A phenylalanine on one of the target's helices, flanked by tryptophan, histidine and several serines, lay at the centre of the site examined here. The target was a polymerase beta nucleotidyltransferase domain-containing protein from Bacillales, possibly a single domain of it, and the binder was a nanobody. All structures and effects on binding were computed, and none was measured.

The target sequence was: MEENRERILMALKGIITDTLHDTDAKVYLFGSWAREEEKQSSDIDIAVESNSRISSSKWFELHDIIEESTIPYRVDIVNLEHASSALIKNVKKEGILWSGFGND

The starting binder sequence was: QVQLQESGGGLVQAGESLRLSCAASGGSLSPYDLGWFRQAPGKEREFVASIDLFDGKTYAMDFVKGRFTISRDNSKNTLYLQMNSLKPEDTAVYYCAAIYAVSKSGSNPRRLYWGQGTQVTVSS

Modelled complex:
Amino acid sequence: MEENRERILMALKGIITDTLHDTDAKVYLFGSWAREEEKQSSDIDIAVESNSRISSSKWFELHDIIEESTIPYRVDIVNLEHASSALIKNVKKEGILWSGFGND
Amino acid sequence: QVQLQESGGGLVQAGESLRLSCAASGGSLSPYDLGWFRQAPGKEREFVASIDLFDGKTYAMDFVKGRFTISRDNSKNTLYLQMNSLKPEDTAVYYCAAIYAVSKSGSNPRRLYWGQGTQVTVSS
Repeated sequence: MEENRERILMALKGIITDTLHDTDAKVYLFGSWAREEEKQSSDIDIAVESNSRISSSKWFELHDIIEESTIPYRVDIVNLEHASSALIKNVKKEGILWSGFGND
Repeated sequence: QVQLQESGGGLVQAGESLRLSCAASGGSLSPYDLGWFRQAPGKEREFVASIDLFDGKTYAMDFVKGRFTISRDNSKNTLYLQMNSLKPEDTAVYYCAAIYAVSKSGSNPRRLYWGQGTQVTVSS
């Protein structure tokens, strides 16, 4: 349902932005959830881009919090630092930017 | 996919040292960021230390800084945690963890993999 979708995405956005708050990361929702084409089995695809390298400790913190959360979908996080140019271009073209959005 | 198994835990006296190992099978550790977590009885699992894939830089929580050293040996497909000056509050089950860090086309997302844990008990 559309309301449940928005609650899930807002919860995930909150976790990610709070965890990465002290970094220069840009965060994008992409893939089927960004296109509103998600199915019940669809992973939520997240891309992260930063000018400064995000430490392994920060990555562990982020994934641990998501794993401990009540979000009922698998969340796939892609670090754009090591991604192909084709993926980066696609995320920049069609992704929904989450970084910089304030409190709702 | 990689499978992780910790070893080297046990019962020690305060002030002593232990070295934990985390051996991998079913795949190489070389494309992973690696870390250690611990969980004391009745508490949530907490991050202890990690080591970056690309530059080997290490991170440790303040409560273990200067006492614990994380390292990796890719030729032995093994992660280590050297634990010195152990205290009773270090008593916990210790877990190794891996996050896949390398992506060529975005098909390998960063996912968290856990070992089965090894008990460390530090008596006063």

Residues were numbered sequentially along each chain, without an antibody numbering scheme. Each trial was compared with the parent sequence, the best design up to that point.

The first trial put methionine in place of the binder's Asp55 in CDR2 and valine in place of Ile99 in CDR3. The aspartate had formed a salt bridge with target Arg53, and the isoleucine had rested against target Trp59, Phe60 and His63. Predicted binding worsened greatly, and no reliable complex emerged. Removing a charge pair and shortening a central hydrophobic side chain could each have contributed.

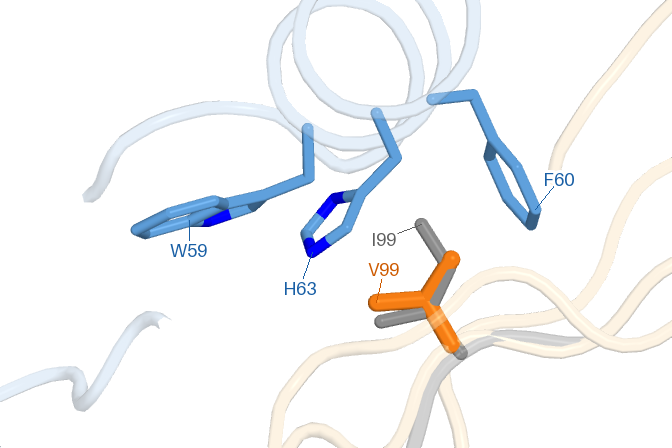
Valine in place of Ile99 beside target Trp59, Phe60 and His63, with the old side chain gray, the new one orange and target residues blue. Throughout, dashed lines are the polar contacts of just the one model drawn; the text follows the consensus of the predictions, so the two can differ.

Glycine was next tried in place of Asp33 in CDR1, which lay against target Ser56, with tyrosine in place of Leu112 in CDR3, which met target Phe60 and His63. The variant was predicted to engage the target far less strongly. Its position was uncertain, but glycine may have loosened the loop, or tyrosine crowded the helix.

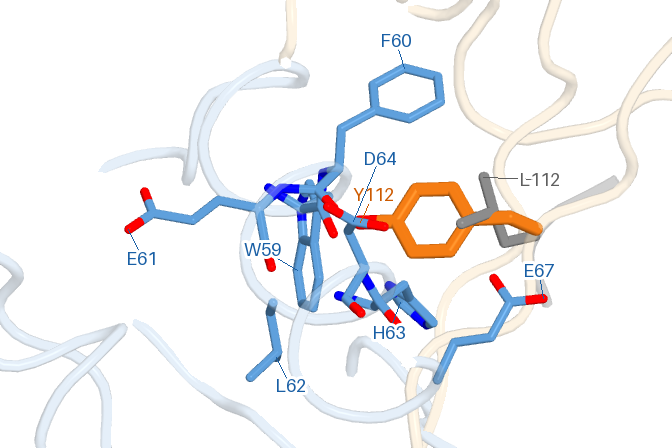
Tyrosine in place of Leu112, overlaid on the parent's pose near target Phe60 and His63.

Isoleucine in place of Ser50 in CDR2 came with phenylalanine in place of Arg110 in CDR3. The serine had touched target Phe60 and hydrogen-bonded to Ser56 and the Ser57 backbone. The arginine had leaned on target Trp59, its backbone bonding to His63 and Ile77. These swaps seemed to diminish predicted affinity sharply. No dependable pose resulted, perhaps because both set nonpolar bulk among polar partners.

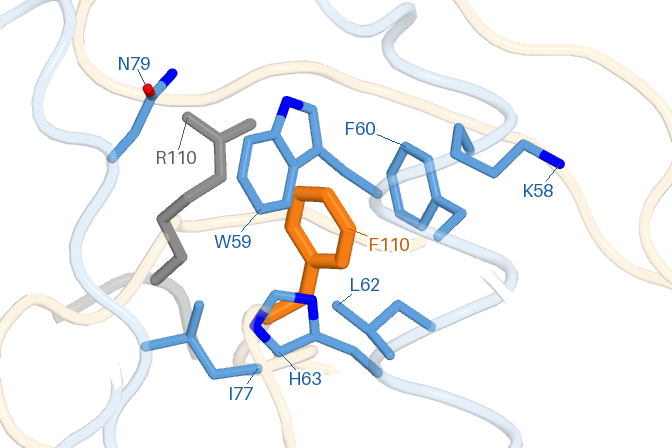
Phenylalanine in place of Arg110, overlaid on the parent's pose near target Trp59, His63 and Ile77.

The following trial used proline in place of the same Ser50 and arginine in place of Ser105, a CDR3 residue that grazed target Ser84 and Leu87. The modelled chains associated far less readily, with no trustworthy arrangement. Proline lacks the serine hydroxyl and restricts the backbone, either of which might have mattered.

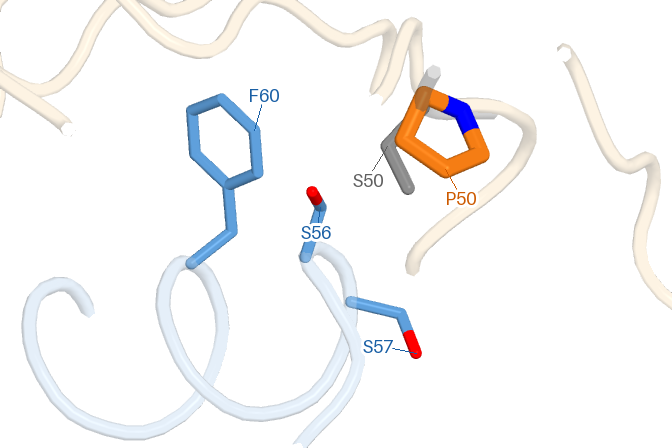
Proline in place of Ser50 beside target Ser56, Ser57 and Phe60.

Asparagine in place of Gly35, in CDR1 at the edge of target Phe60, accompanied tyrosine in place of Asp55, the partner of target Arg53. The predicted consequence was much weaker binding. The complex could not be placed reliably; loss of the salt bridge and crowding near Phe60 were both plausible causes.

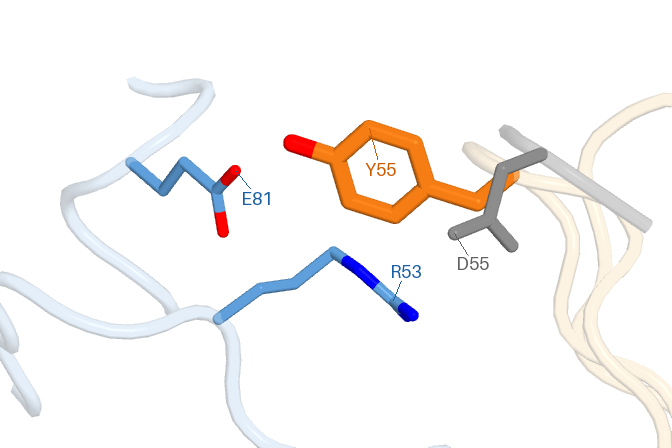
Tyrosine in place of Asp55, overlaid on the parent's pose near target Arg53 and Glu81.

Two CDR3 swaps followed: glutamate in place of Ala101, which only brushed target His82, and glutamine in place of Arg110, which lay on target Trp59. This variant was predicted to engage the target far more strongly and became the parent sequence. Glu101 packed against target Trp59 and hydrogen-bonded to it and to Asn79. Gln110 kept the Trp59 contact and the backbone pairing with target Ile77, and hydrogen-bonded to His63. Elsewhere, binder Ser107 reached target Leu87, while Arg111 stopped packing against target Arg74. Polar side chains of moderate length apparently suited this patch, although neither swap was tested alone.

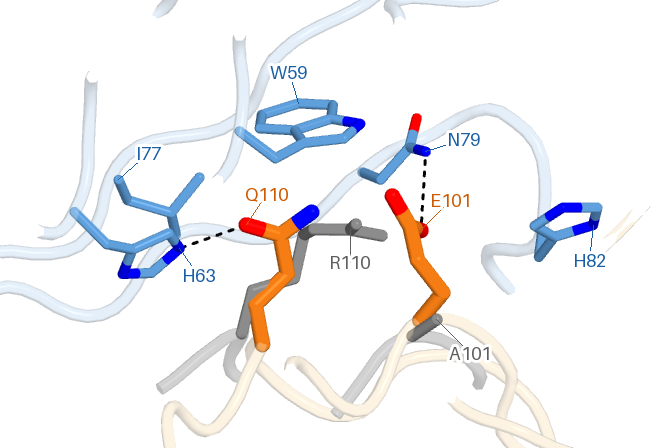
Glutamine in place of Arg110 and glutamate in place of Ala101 among target Trp59, His63, Ile77, Asn79 and His82.

The new parent received methionine in place of Gly35 and leucine in place of Ile99, both near target Phe60, with Ile99 also meeting Trp59 and His63. Computed affinity seemed to fall steeply, and no credible pose remained. The fit around these rings may have tolerated neither added bulk nor altered branching.

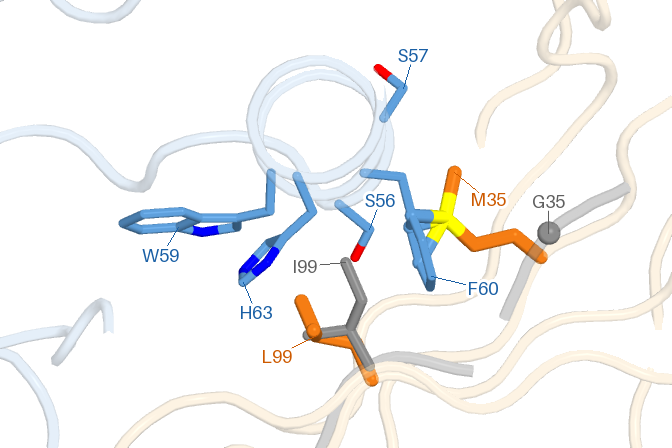
Leucine in place of Ile99 and methionine in place of Gly35 near target Trp59, Phe60 and His63.

Tyrosine in place of Ala97 was combined with threonine in place of Ser107, both in CDR3. The alanine had sat against target Phe60; the serine had hydrogen-bonded to target Ser84 and touched Ala83 and Leu87. Association was predicted to be far poorer. No pose was well supported, but an aromatic ring probably needed more room than the alanine had occupied.

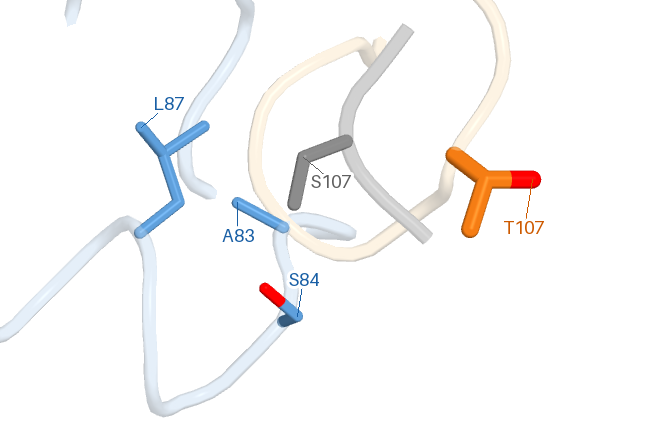
Threonine in place of Ser107, overlaid on the parent's pose near target Ala83, Ser84 and Leu87.

Arginine in place of Ser50 and glycine in place of Ser107 then removed hydroxyls from residues bonded to target Ser56 and Ser84, respectively. Modelled binding deteriorated severely, leaving the geometry unresolved. The long, charged arginine may have been hard to accommodate against the helix.

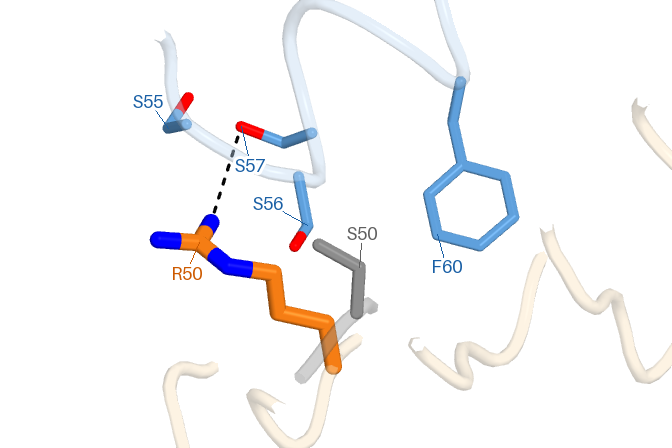
Arginine in place of Ser50 beside target Ser56, Ser57 and Phe60.

Arginine in place of Ser50 was also paired with isoleucine in place of Val102, a CDR3 residue resting on target His82. The variant was expected to bind far less strongly and again lacked a reliable pose. With so conservative a companion swap, arginine was the likelier cause.

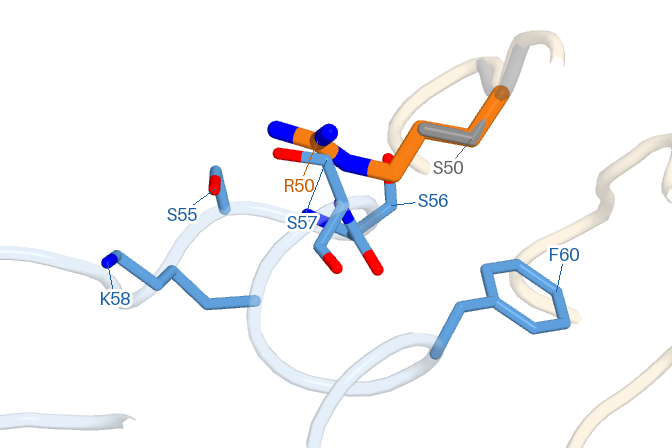
Arginine in place of Ser50, overlaid on the parent's pose near target Ser56, Ser57 and Phe60.

Asparagine in place of Ser50, the partner of target Ser56, came with lysine in place of Arg111, which formed a salt bridge with target Asp76 close to Arg74. Together they seemed to reduce predicted affinity greatly. Asn50 still bonded to target Ser56, but no longer to the Ser57 backbone, and Lys111 lost the salt bridge while staying near the like-charged Arg74. Binder Asp33 gained contact with Phe60, whereas Tyr59 and Ile99 lost target Ser55 and His63, respectively. Similar chemistry apparently could not substitute for the original geometry.

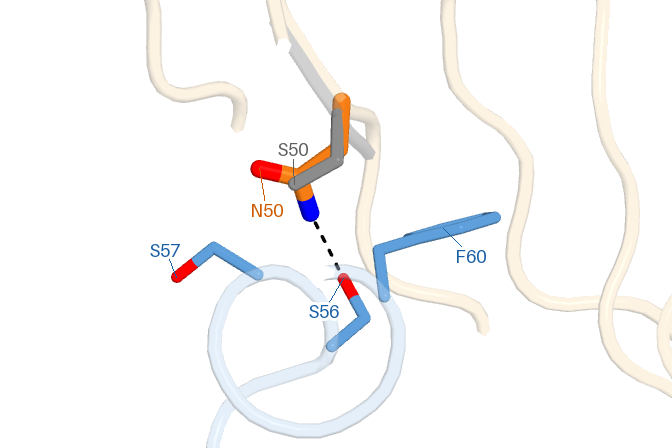
Asparagine in place of Ser50 beside target Ser56, Ser57 and Phe60.

Next came tyrosine in place of Glu101, which bonded to target Trp59 and Asn79, and asparagine in place of Leu112, which covered target Phe60 and His63. The chains were predicted to associate much less readily. Tyr101 lay against Asn79 and His82 without those hydrogen bonds, and Asn112 only skimmed the helix. Polar anchoring and hydrophobic packing had both been reduced, which probably explained the decline.

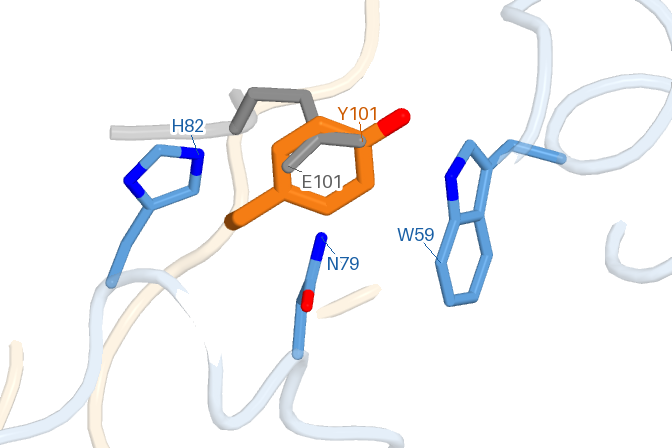
Tyrosine in place of Glu101 beside target Trp59, Asn79 and His82.

Leucine in place of Ser50, bonded to target Ser56 and Ser57, was tried with proline in place of Ala98, a CDR3 residue grazing target Phe60. Computed binding worsened greatly. The nanobody took a different pose, with Leu50 against Ser56 and Phe60 but making no hydrogen bonds, and Pro98 without stable contact. Extra bulk or a distorted CDR3 base may have displaced it.

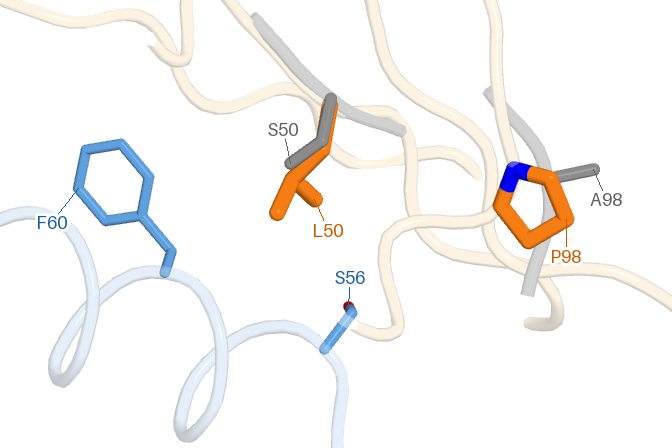
Leucine in place of Ser50 and proline in place of Ala98 near target Ser56 and Phe60, with the parent overlaid on the new pose.

In CDR1, phenylalanine went in place of Asp33, which touched target Ser56, and proline in place of Leu34, which brushed target Phe60. The variant was predicted to engage the target more strongly and became the parent sequence. Phe33 spread across Ser56, Trp59 and Phe60, while Pro34 remained marginal. Binder Tyr32 and Glu101 gained contact with target His82, and Lys104 paired with target Asp43, although Ser50 and Asp52 lost hydrogen bonds to the target backbone. Aromatic packing offered the likeliest explanation, but its contribution was not isolated.

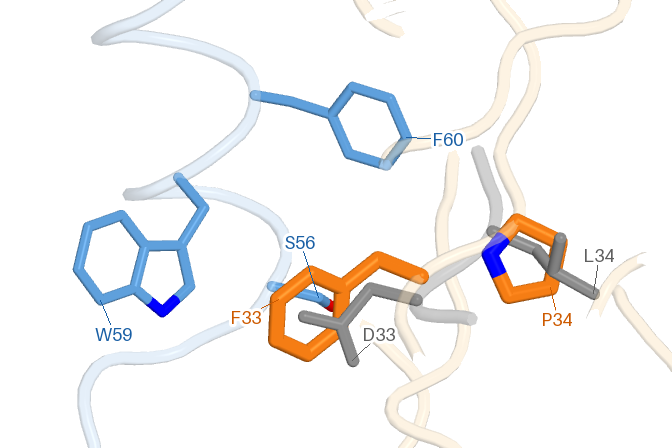
Phenylalanine in place of Asp33 and proline in place of Leu34 beside target Ser56, Trp59 and Phe60.

This parent was given proline in place of Ser50, still bonded to target Ser56, and valine in place of Ala98, at the fringe of target Phe60. Predicted affinity seemed to drop sharply. Pro50 scarcely reached Ser56, Val98 added no real contact, and binder Phe37, Phe54 and Tyr59 lost their respective contacts with target Asp64, Arg53 and Ser55. The small serine may have helped seat this whole face.

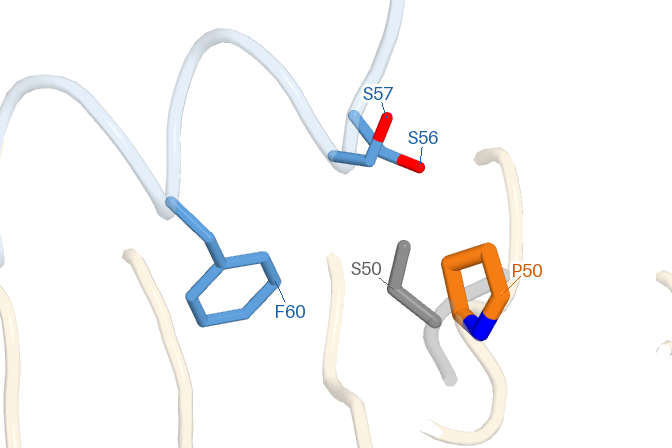
Proline in place of Ser50 near target Ser56, Ser57 and Phe60.

Methionine in place of Pro34, which grazed target Phe60, was combined with valine in place of Leu53, a CDR2 residue without lasting target contact. The modelled chains associated more readily, and both swaps were kept. Neither new side chain added a contact, so the effect was probably indirect. Binder Ser50 regained its bond to the target Ser57 backbone, and Asp52 and Asp55 formed salt bridges with target Arg53, while Phe54 withdrew from Arg53 and His82.

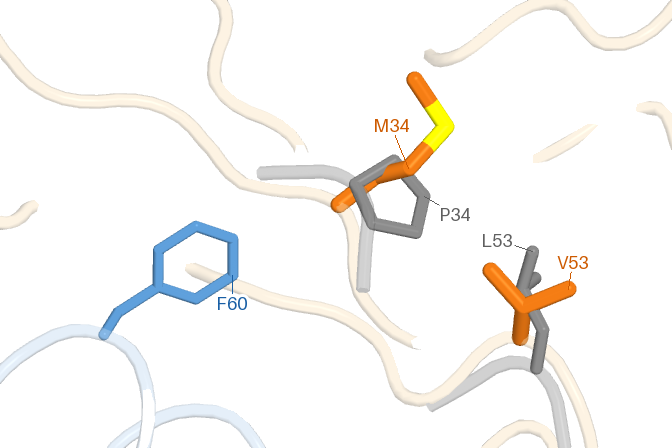
Methionine in place of Pro34 and valine in place of Leu53, shown with target Phe60.

This variant was the best overall, carrying Phe33, Met34, Val53, Glu101 and Gln110. Its interface was modelled with confidence, and its predicted binding far exceeded that of the starting design.

The final sequence was: QVQLQESGGGLVQAGESLRLSCAASGGSLSPYFMGWFRQAPGKEREFVASIDVFDGKTYAMDFVKGRFTISRDNSKNTLYLQMNSLKPEDTAVYYCAAIYEVSKSGSNPQRLYWGQGTQVTVSS

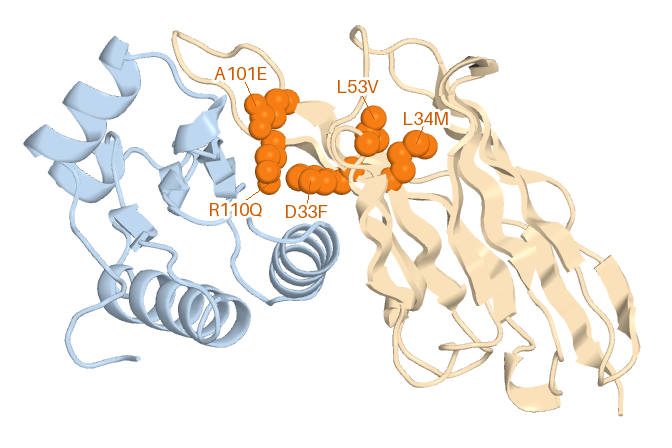
The final complex, with the target pale blue, the binder pale orange and side chains differing from the start as orange spheres.

The predictions favored a close hydrophobic fit around target Phe60, supplied by binder Phe33, framework Phe37 and Phe47, Ala97, Ile99 and Leu112. They favored a small hydroxyl at binder position 50 for target Ser56 and Ser57, and polar side chains at 101 and 110, which finally bonded to target His82 and His63. Complementary charges ringed this core: binder Asp52 and Asp55 met target Arg53, Lys104 and Arg111 met target Asp76, and framework Arg45 met target Asp64, Glu67 and Glu68. Although swaps were always paired, the predictions argued against replacing binder Ser50, enlarging Gly35 or Ala97, reshaping Ile99 or Leu112, and giving up the salt bridges of Asp55 or Arg111.